# Side-chain changes in a minibinder against a Cannabis sativa phosphotransfer protein

The binder covered a mostly helical surface of the histidine-containing phosphotransfer protein from Cannabis sativa, where aromatic and aliphatic side chains lay beside acidic residues and a short loop. The starting design, a helical minibinder of 89 residues, met this surface with its second and third helices.

Target sequence: MVAFNHSQQLVYFYRSKQEQGILDSDFDLLETCRVEGNPLFLSEIIDFFIKDTDEKMEELTRFMSVETDDFNFSKIDQVAHNIKGCSASIGGCRVALACQEFHQACNHKSKEECLSIFRKVKQEYKILHDTLTQMRQMDKAKHGGGSSSSEN

Starting binder sequence: NEEEEEEEELKERKQEVEEFLESIAEELEHVEDEELREELAEVLKKLFKILKKMSDDNLARKGSLLNPAEFVGRYIKEEIREYKEKAKQ

The two are predicted to dock like this:
């Protein structure tokens, strides 16, 4: 068996995640945008997504922590829609689908439905977050390879 | 006429993304760090190239790329913002 180089490992990894349905084909556009002048582009866009989405997940956590009378379904729906859009744009189709369920739950004004959906969104986001974090590490190793001492 | 409405919505969406990317291109011209400006300009050129390949007869098929293209545009805008904040220090 021939060992993969770092570039092959990254491609194999995200193709595997696409086969598993964790990422869809929208992710491919991000690699298409990679330019020679920015070898860490993928790592930087992953960091951008995670920072933005972590903030939105924290906001949802706060909205879910209030009493029923204070539950703001309109803001929950808006934040969930934003998470759906960002996740879809990076190829995070499972997170996007889970977030889509918030619209109906908010129209029903059901705290219980929102809490259930948020549990699912957190589970899917953890999977996506772990996936992107591994890709970030692989991307940095690929382009930080001038210090490949760990391979020895 | 749902098909005609969906096509018109996609054309409007494409124009919105184009205008957004054009506004970013204008902001980028004012970034004095040549290395950062050229790096981000290369990414932006790729985004415009993707949009240029979208025509009325293939928009239904290619229109899904508008969302990730806009997302990359938002990334560029954030990089410019961070650059400006550092320049104030």
């Amino acid at each position: 068996m021939v060992a993969f180089n770092h570039s092959q490992q990254l491609v194999y990894f995200y193709r595997s995640k696409q086969e598993q349905g964790i990422l869809d084909s929208d992710f491919d556009l991000l690699e298409t945008c990679r330019v020679e002048g920015n070898p860490l582009f993928l790592s930087e866009i992953i960091d951008f997504f995670i920072k933005d989405t972590d903030e939105k997940m924290e906001e949802l956590t706060r909205f879910m922590s209030v009493e029923t009378d204070d539950f703001n379904f309109s803001k929950i729906d808006q934040v969930a829609h934003n998470i759906k859009g960002c996740s879809a744009s990076i190829g995070g189709c499972r997170v996007a689908l889970a977030c889509q369920e918030f619209h109906q739950a908010c129209n029903h004004k059901s705290k219980e439905e929102c809490l259930s959906i948020f549990r699912k969104v957190k589970q899917e986001y953890k999977i996506l977050h772990d996936t992107l974090t591994q890709m970030r590490q692989m991307d940095k190793a690929k382009h930080g390879g001038g210090s490949s001492s760990s391979e020895n | 006429n749902e098909e005609e409405e969906e096509e018109e919505e996609l054309k409007e969406r494409k124009q919105e993304v184009e205008e957004f990317l054009e506004s970013i291109a204008e902001e980028l011209e004012h970034v004095e760090d040549e290395e950062l400006r050229e790096e981000l300009a290369e990414v932006l050129k790729k985004l415009f190239k993707i949009l240029k390949k979208m025509s009325d007869d293939n928009l239904a098929r290619k229109g899904s790329l508008l969302n990730p293209a806009e997302f990359v545009g938002r990334y560029i805008k954030e990089e410019i913002r961070e650059y400006k904040e550092k320049a104030k220090q």

All structures and outcomes described here were computed, and none came from measurement. Each variant was made from, and compared with, the best design up to that point, called the template.

## Glu42→Lys and Arg74→Trp

Glu42→Lys in helix 2, together with Arg74→Trp in helix 3, was computed to be unfavorable. Lysine lay against target Val35 as glutamate had, and tryptophan took over arginine's contact with target Phe48. These unchanged partners did not explain the decline.

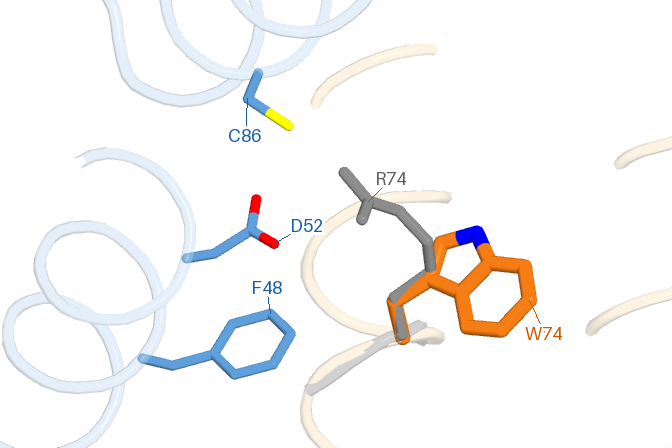
Arg74→Trp beside target Phe48, Asp52 and Cys86, with the old side chain in gray, the new one in orange and target residues in blue. In every panel, a dashed line is a polar contact in that particular model; only those that persist from model to model count as bonds in the text.

## Phe71→Gln and Val72→Trp

With Phe71→Gln and Val72→Trp in helix 3, predicted affinity was much lower. In the template, Phe71 rested against target Phe48, Phe49 and Ser89, and Val72 met target Cys33. The variant could not be placed reliably on the target. A polar amide may have been a poor match for the aromatic patch, or tryptophan too large for valine's space.

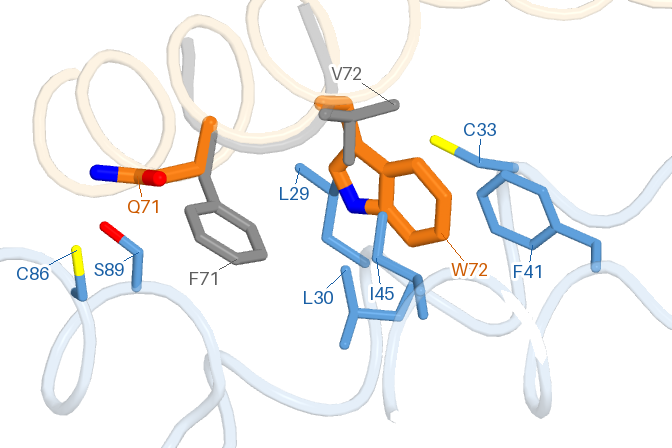
Val72→Trp and Phe71→Gln, overlaid on the template's pose, near target Leu29, Cys33, Phe41 and Ser89.

## Leu47→Asn, Phe71→Gln and Glu78→Asp

The combination of Leu47→Asn, Phe71→Gln and Glu78→Asp was predicted to be severely damaging, and its binding geometry was uncertain. Leu47 had contacted target Cys33, while Phe71 and Glu78 had both touched target Phe48. Making two hydrophobic side chains polar probably reduced nonpolar burial. Gln71 was shared with the preceding variant, although neither isolated its effect.

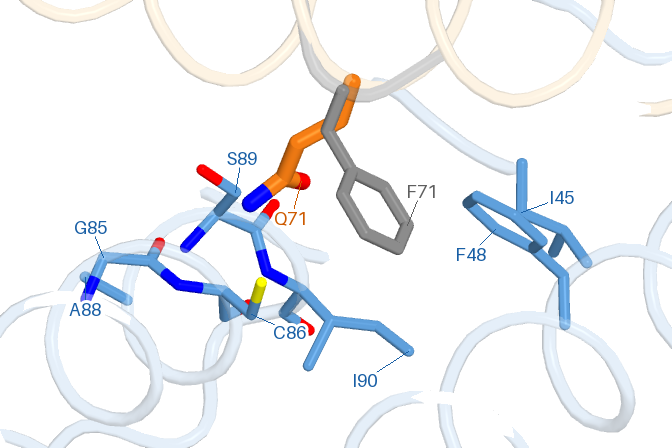
Phe71→Gln, superimposed on the template's pose, with target Ile45, Phe48, Cys86 and Ser89.

## Glu39→Leu, Glu42→Trp and Arg74→Trp

Predicted affinity was far lower after Glu39→Leu, Glu42→Trp and Arg74→Trp. Glu39 had hydrogen-bonded to Asn38 in the target loop, and Glu42 and Arg74 had lain against target Val35 and Phe48, respectively. Leucine's side chain cannot make that bond, and the two indole rings may have been hard to accommodate, but no dependable pose emerged to support either explanation.

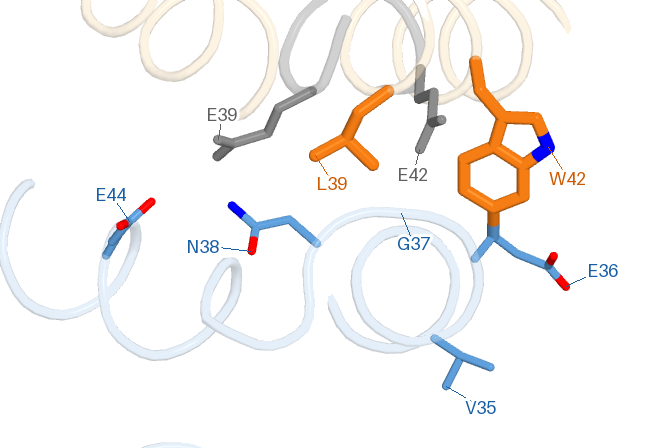
Glu39→Leu and Glu42→Trp near target Val35, Gly37, Asn38 and Glu44.

## Ala69→Asn and Arg74→Lys

Ala69→Asn with Arg74→Lys was computed to be strongly unfavorable. Ala69 had grazed target Leu29, whereas asparagine found no lasting partner. Lys74 still reached target Phe48, but the binder shifted, and its Val43 lost contact with target Phe41. Two seemingly modest changes in helix 3 thus appeared to disturb the seating of helix 2 as well.

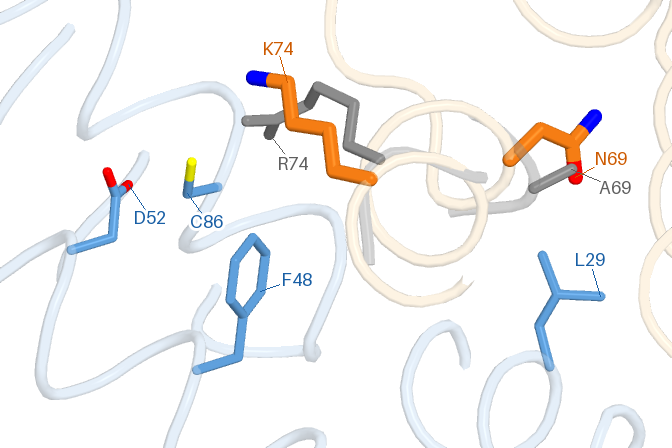
Arg74→Lys and Ala69→Asn with target Leu29, Phe48, Asp52 and Cys86.

## Ile50→Val, Val72→Tyr and Tyr75→Gly

A variant carrying Ile50→Val, Val72→Tyr and Tyr75→Gly had much lower predicted affinity and no well-defined pose. Ile50 had touched target Leu29, and Val72 target Cys33. Tyr75 had spanned target Phe41, Glu44, Ile45 and Phe48, with a hydrogen bond to Glu44. Glycine offers no side chain to that surface and tends to destabilize helices, and the large ring at binder position 72 may also have caused crowding.

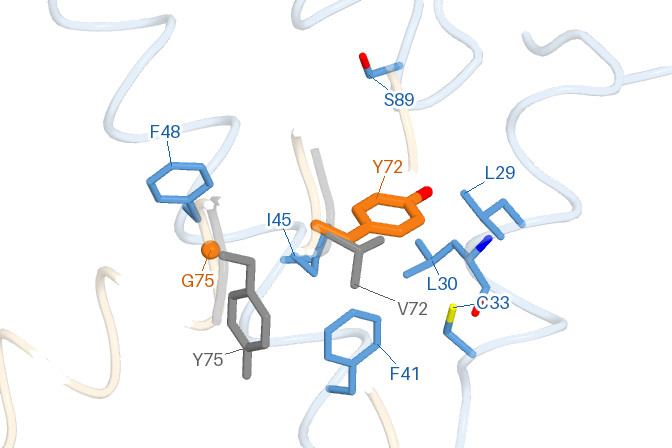
Val72→Tyr and Tyr75→Gly facing target Cys33, Phe41, Ile45 and Phe48.

## Val43→Met, Lys46→Arg and Glu78→Asp

Together, Val43→Met, Lys46→Arg and Glu78→Asp were predicted to be damaging. Met43 kept valine's contacts with target Val35 and Phe41 and also reached Asn38, while Asp78 stayed against target Phe48. Lys46 had hydrogen-bonded to the target backbone at Thr32 and Arg34, but arginine retained only the latter bond. That loss may have contributed, although the contacts offered no firm explanation.

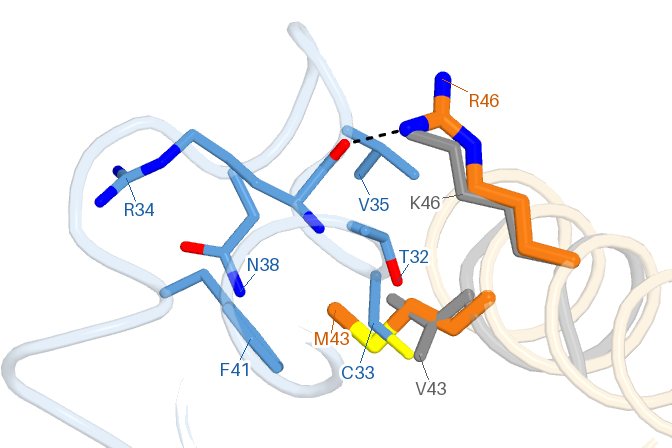
Lys46→Arg and Val43→Met alongside target Thr32, Arg34, Val35, Asn38 and Phe41.

## Tyr75→Phe and Glu79→Lys

Tyr75→Phe with Glu79→Lys was computed to be favorable. Phenylalanine gave up the hydrogen bond to target Glu44 but preserved the ring's contacts with target Phe41, Glu44, Ile45 and Phe48. One helical turn away, Glu79 had held a negative charge near that same glutamate, and lysine formed a salt bridge with it instead. Exchanging repulsion for attraction was a plausible source of the gain. This variant became the template.

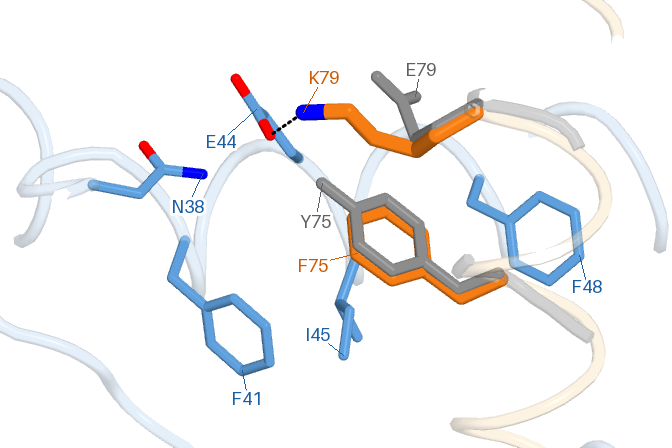
Tyr75→Phe and Glu79→Lys with target Phe41, Glu44, Ile45 and Phe48.

## Glu42→Leu and Phe75→Tyr

Glu42→Leu and the reversion Phe75→Tyr were predicted to be tolerated, with no clear difference from the template. Leu42 only brushed target Val35, against which glutamate had rested, and Tyr75 restored the hydrogen bond to target Glu44. Either ring therefore seemed adequate, pointing indirectly to Lys79 as the reason for the previous gain. Neither change was retained.

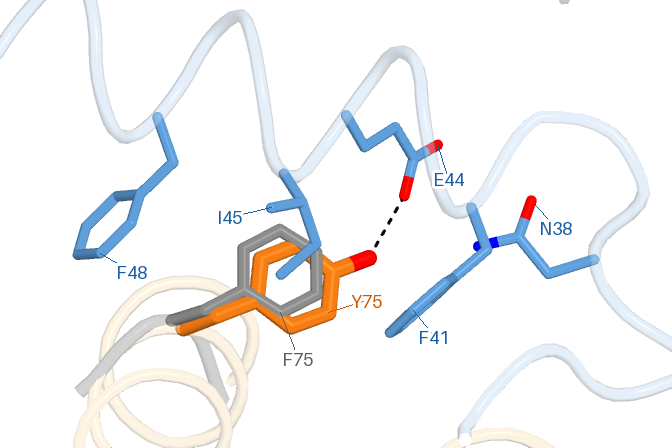
Phe75→Tyr next to target Phe41, Glu44, Ile45 and Phe48.

## Leu47→Trp, Arg74→Asn and Phe75→Asp

Introducing Leu47→Trp, Arg74→Asn and Phe75→Asp was computed to be highly unfavorable and left the binder's placement unresolved. In the template, Leu47 met target Cys33, and Arg74 lay along target Phe48 while forming a salt bridge with Asp52, which asparagine cannot do. Aspartate in place of Phe75 would also bring negative charge to a largely nonpolar patch beside target Glu44, a likely penalty.

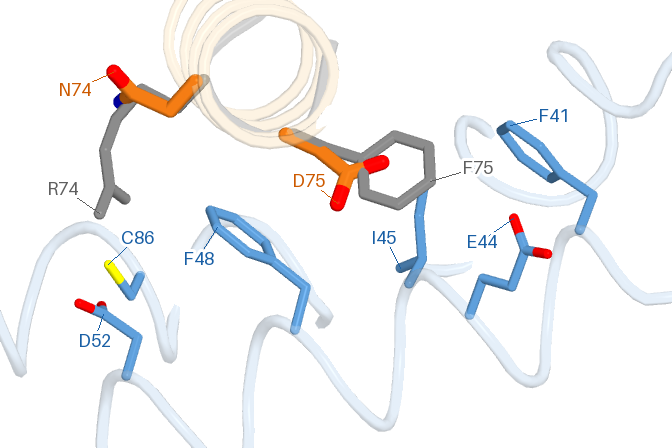
Phe75→Asp and Arg74→Asn, overlaid on the template's pose, near target Phe41, Glu44, Phe48 and Asp52.

## Glu42→Ser, Phe71→Leu and Phe75→Ala

Predicted affinity was lower with Glu42→Ser, Phe71→Leu and Phe75→Ala. Ser42 lost hold of target Val35, and Ala75 reached only target Phe48. Leu71 kept target Phe48 and Ser89 but traded Phe49 for Ile45 and Ile90. New contacts appeared elsewhere, including a hydrogen bond from binder Ser64 to target Asp26, yet they apparently did not compensate for the smaller side chains.

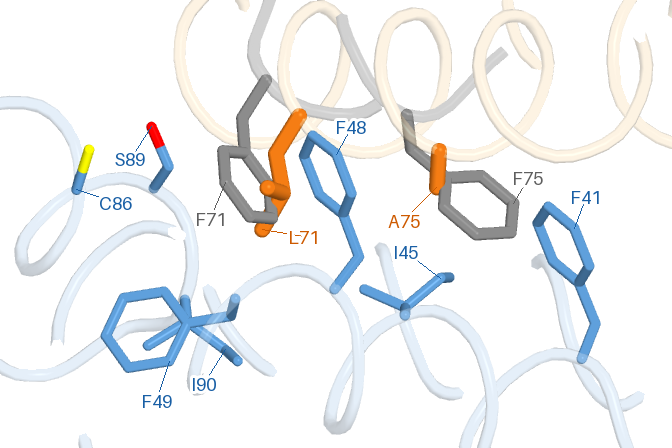
Phe71→Leu and Phe75→Ala among target Phe41, Ile45, Phe48, Phe49 and Ile90.

## Val43→Gln, Ser64→Arg and Pro68→Ile

The set of Val43→Gln, Ser64→Arg and Pro68→Ile was predicted to be advantageous. Ser64 had scarcely reached target Asp26, whereas arginine formed a salt bridge with it, hydrogen-bonded to target Ser25 and lay against Leu29. Ile68 kept proline's contacts with target Leu29 and Ser89 and added Asp26 and Leu30. In helix 2, where Val43 had touched target Cys33 and Val35, glutamine hydrogen-bonded to the Cys33 backbone and contacted Val35 and Phe41.

Neighboring binder residues also adjusted. Glu42 gained a hydrogen bond to the backbone of target Gly37, Phe71 reached target Leu30, and Ile50 moved from target Leu29 to Cys33, while Lys46 lost its bonds to the target backbone. Broader coverage around target Asp26 may have driven the improvement, but no single change could be credited. All three were carried forward in the new template.

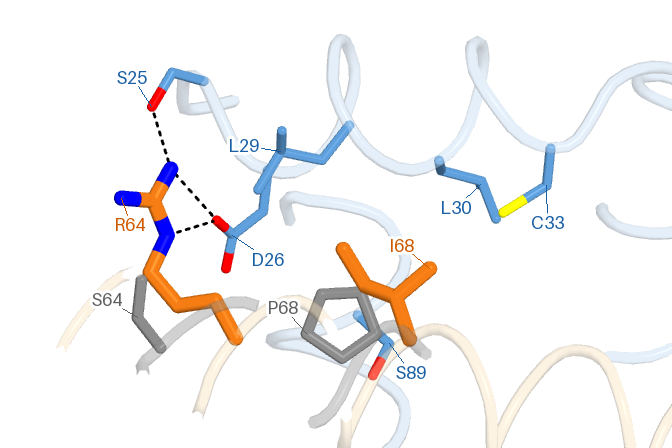
Pro68→Ile and Ser64→Arg with target Ser25, Asp26, Leu29, Leu30 and Ser89.

## Leu65→Ile and Glu82→Lys

Leu65→Ile with Glu82→Lys left predicted affinity about the same. Ile65 no longer held leucine's contact with target Leu29, and the charge reversal removed a salt bridge to target Lys51. Binder Arg64 also lost its hydrogen bond to target Ser25. These interactions seemed to contribute little on balance, and the template was kept.

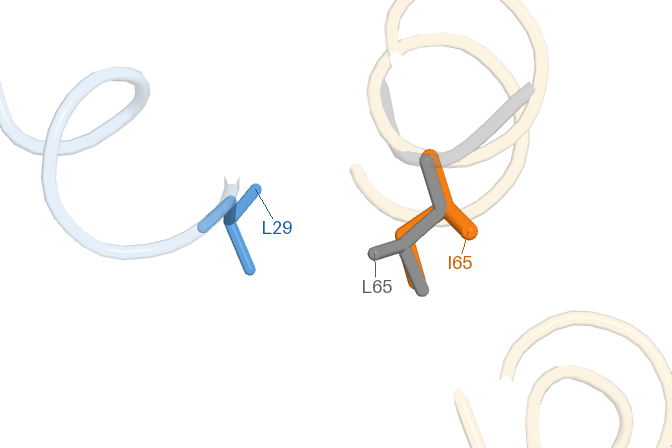
Leu65→Ile beside target Leu29.

## Leu65→Ile and Lys84→Glu

Paired instead with Lys84→Glu, Leu65→Ile was again computed to be neutral. This time isoleucine maintained the contact with target Leu29, and neither residue at binder position 84 engaged the target. Similar outcomes with and without the Leu29 contact suggested a minor role for position 65. The changes were not adopted.

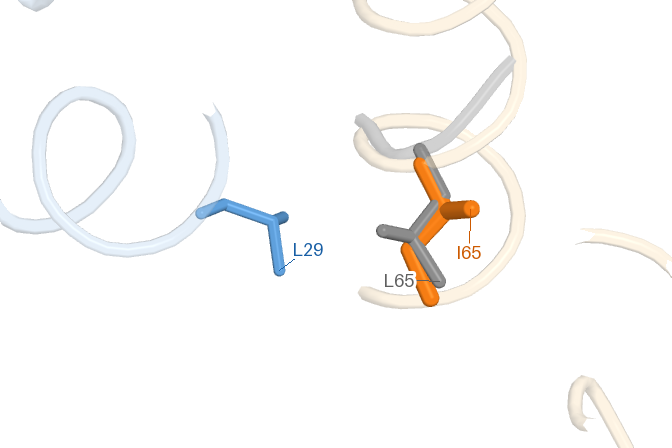
Leu65→Ile and target Leu29 in this variant.

## Arg64→Lys and Phe75→Ile

Combining Arg64→Lys with Phe75→Ile was predicted to be damaging. Lysine preserved the salt bridge to target Asp26 but not the hydrogen bond to Ser25. Ile75 retained target Ile45 and Phe48 while losing Phe41 and Glu44, and binder Ile68, Phe71 and Val72 also shed contacts. Because the Ser25 bond had been lost earlier without evident cost, removal of the ring was the likelier cause, though it was not tested alone.

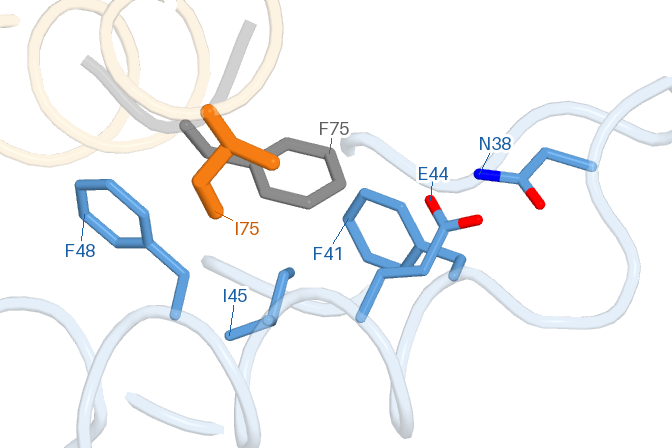
Phe75→Ile facing target Phe41, Glu44, Ile45 and Phe48.

## Glu7→Ala and Glu42→Ala

Glu7→Ala and Glu42→Ala were predicted to be tolerated, without a gain that would displace the template. Position 7, in helix 1, made no persistent target contact in either form. Ala42 still touched target Val35 but lost the hydrogen bond to the Gly37 backbone. Binder Glu39 and Lys46 also loosened against the target loop, suggesting that this edge of the interface was forgiving.

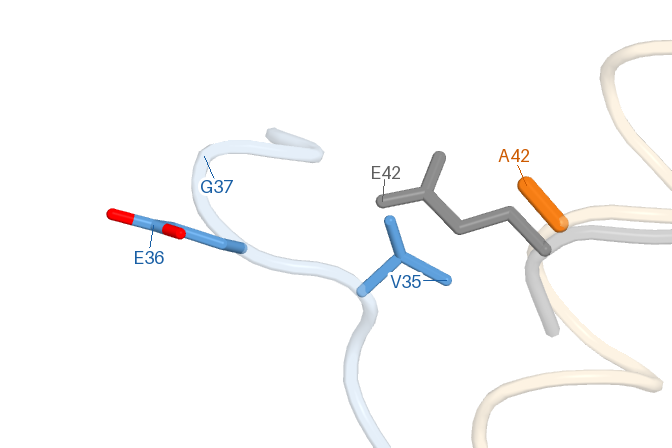
Glu42→Ala near target Val35, Glu36 and Gly37.

## Glu42→Ala, Ser55→Leu and Ile80→Val

With Glu42→Ala, Ser55→Leu and Ile80→Val, predicted affinity was essentially unchanged. Binder positions 55 and 80 had no stable target partner before or after. Ala42 again kept target Val35 and gave up the bond to Gly37. Binder Phe75 also lost contact with target Phe41, so that contact alone seemed not to account for the ring's value. The template was retained.

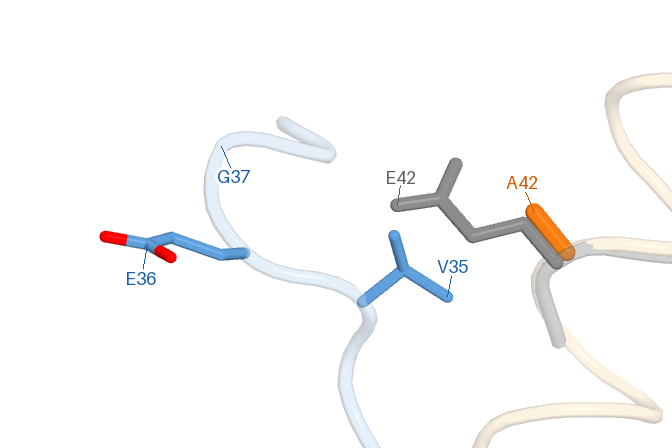
Glu42→Ala in this variant, with target Val35, Glu36 and Gly37.

## The final design and the target's preferences

The best design overall carried Val43→Gln, Ser64→Arg, Pro68→Ile, Tyr75→Phe and Glu79→Lys. Its predicted affinity was much higher than that of the starting design, and its interface was modelled with confidence.

Final binder sequence: NEEEEEEEELKERKQEVEEFLESIAEELEHVEDEELREELAEQLKKLFKILKKMSDDNLARKGRLLNIAEFVGRFIKEKIREYKEKAKQ

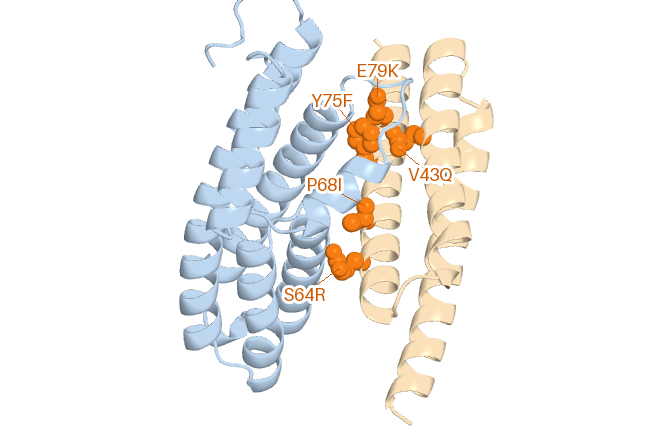
The final complex, with the target in pale blue, the binder in pale orange and side chains that differ from the start as orange spheres.

The predictions favored a hydrophobic center on binder helix 3: phenylalanine at 71 and phenylalanine or tyrosine at 75 over target Ile45 and Phe48, with a compact valine at 72. Around it they favored positive side chains facing the target's acidic residues, namely Arg64 at Asp26, Arg74 at Asp52 and Lys79 at Glu44. The preferred design also set Ile68 against target Leu29 and Leu30, and approached target Cys33 with nonpolar Leu47 and Ile50 and hydrogen-bonding Gln43. Binder position 42 accepted alanine or leucine, and position 65 accepted isoleucine.

Since changes always came in groups, the features to avoid remained inferences. The predictions disfavored variants that removed the ring at binder position 71 or 75, put a large aromatic at 72, or replaced Leu47 or Arg74, and they suggested keeping negative charge at position 79 away from target Glu44.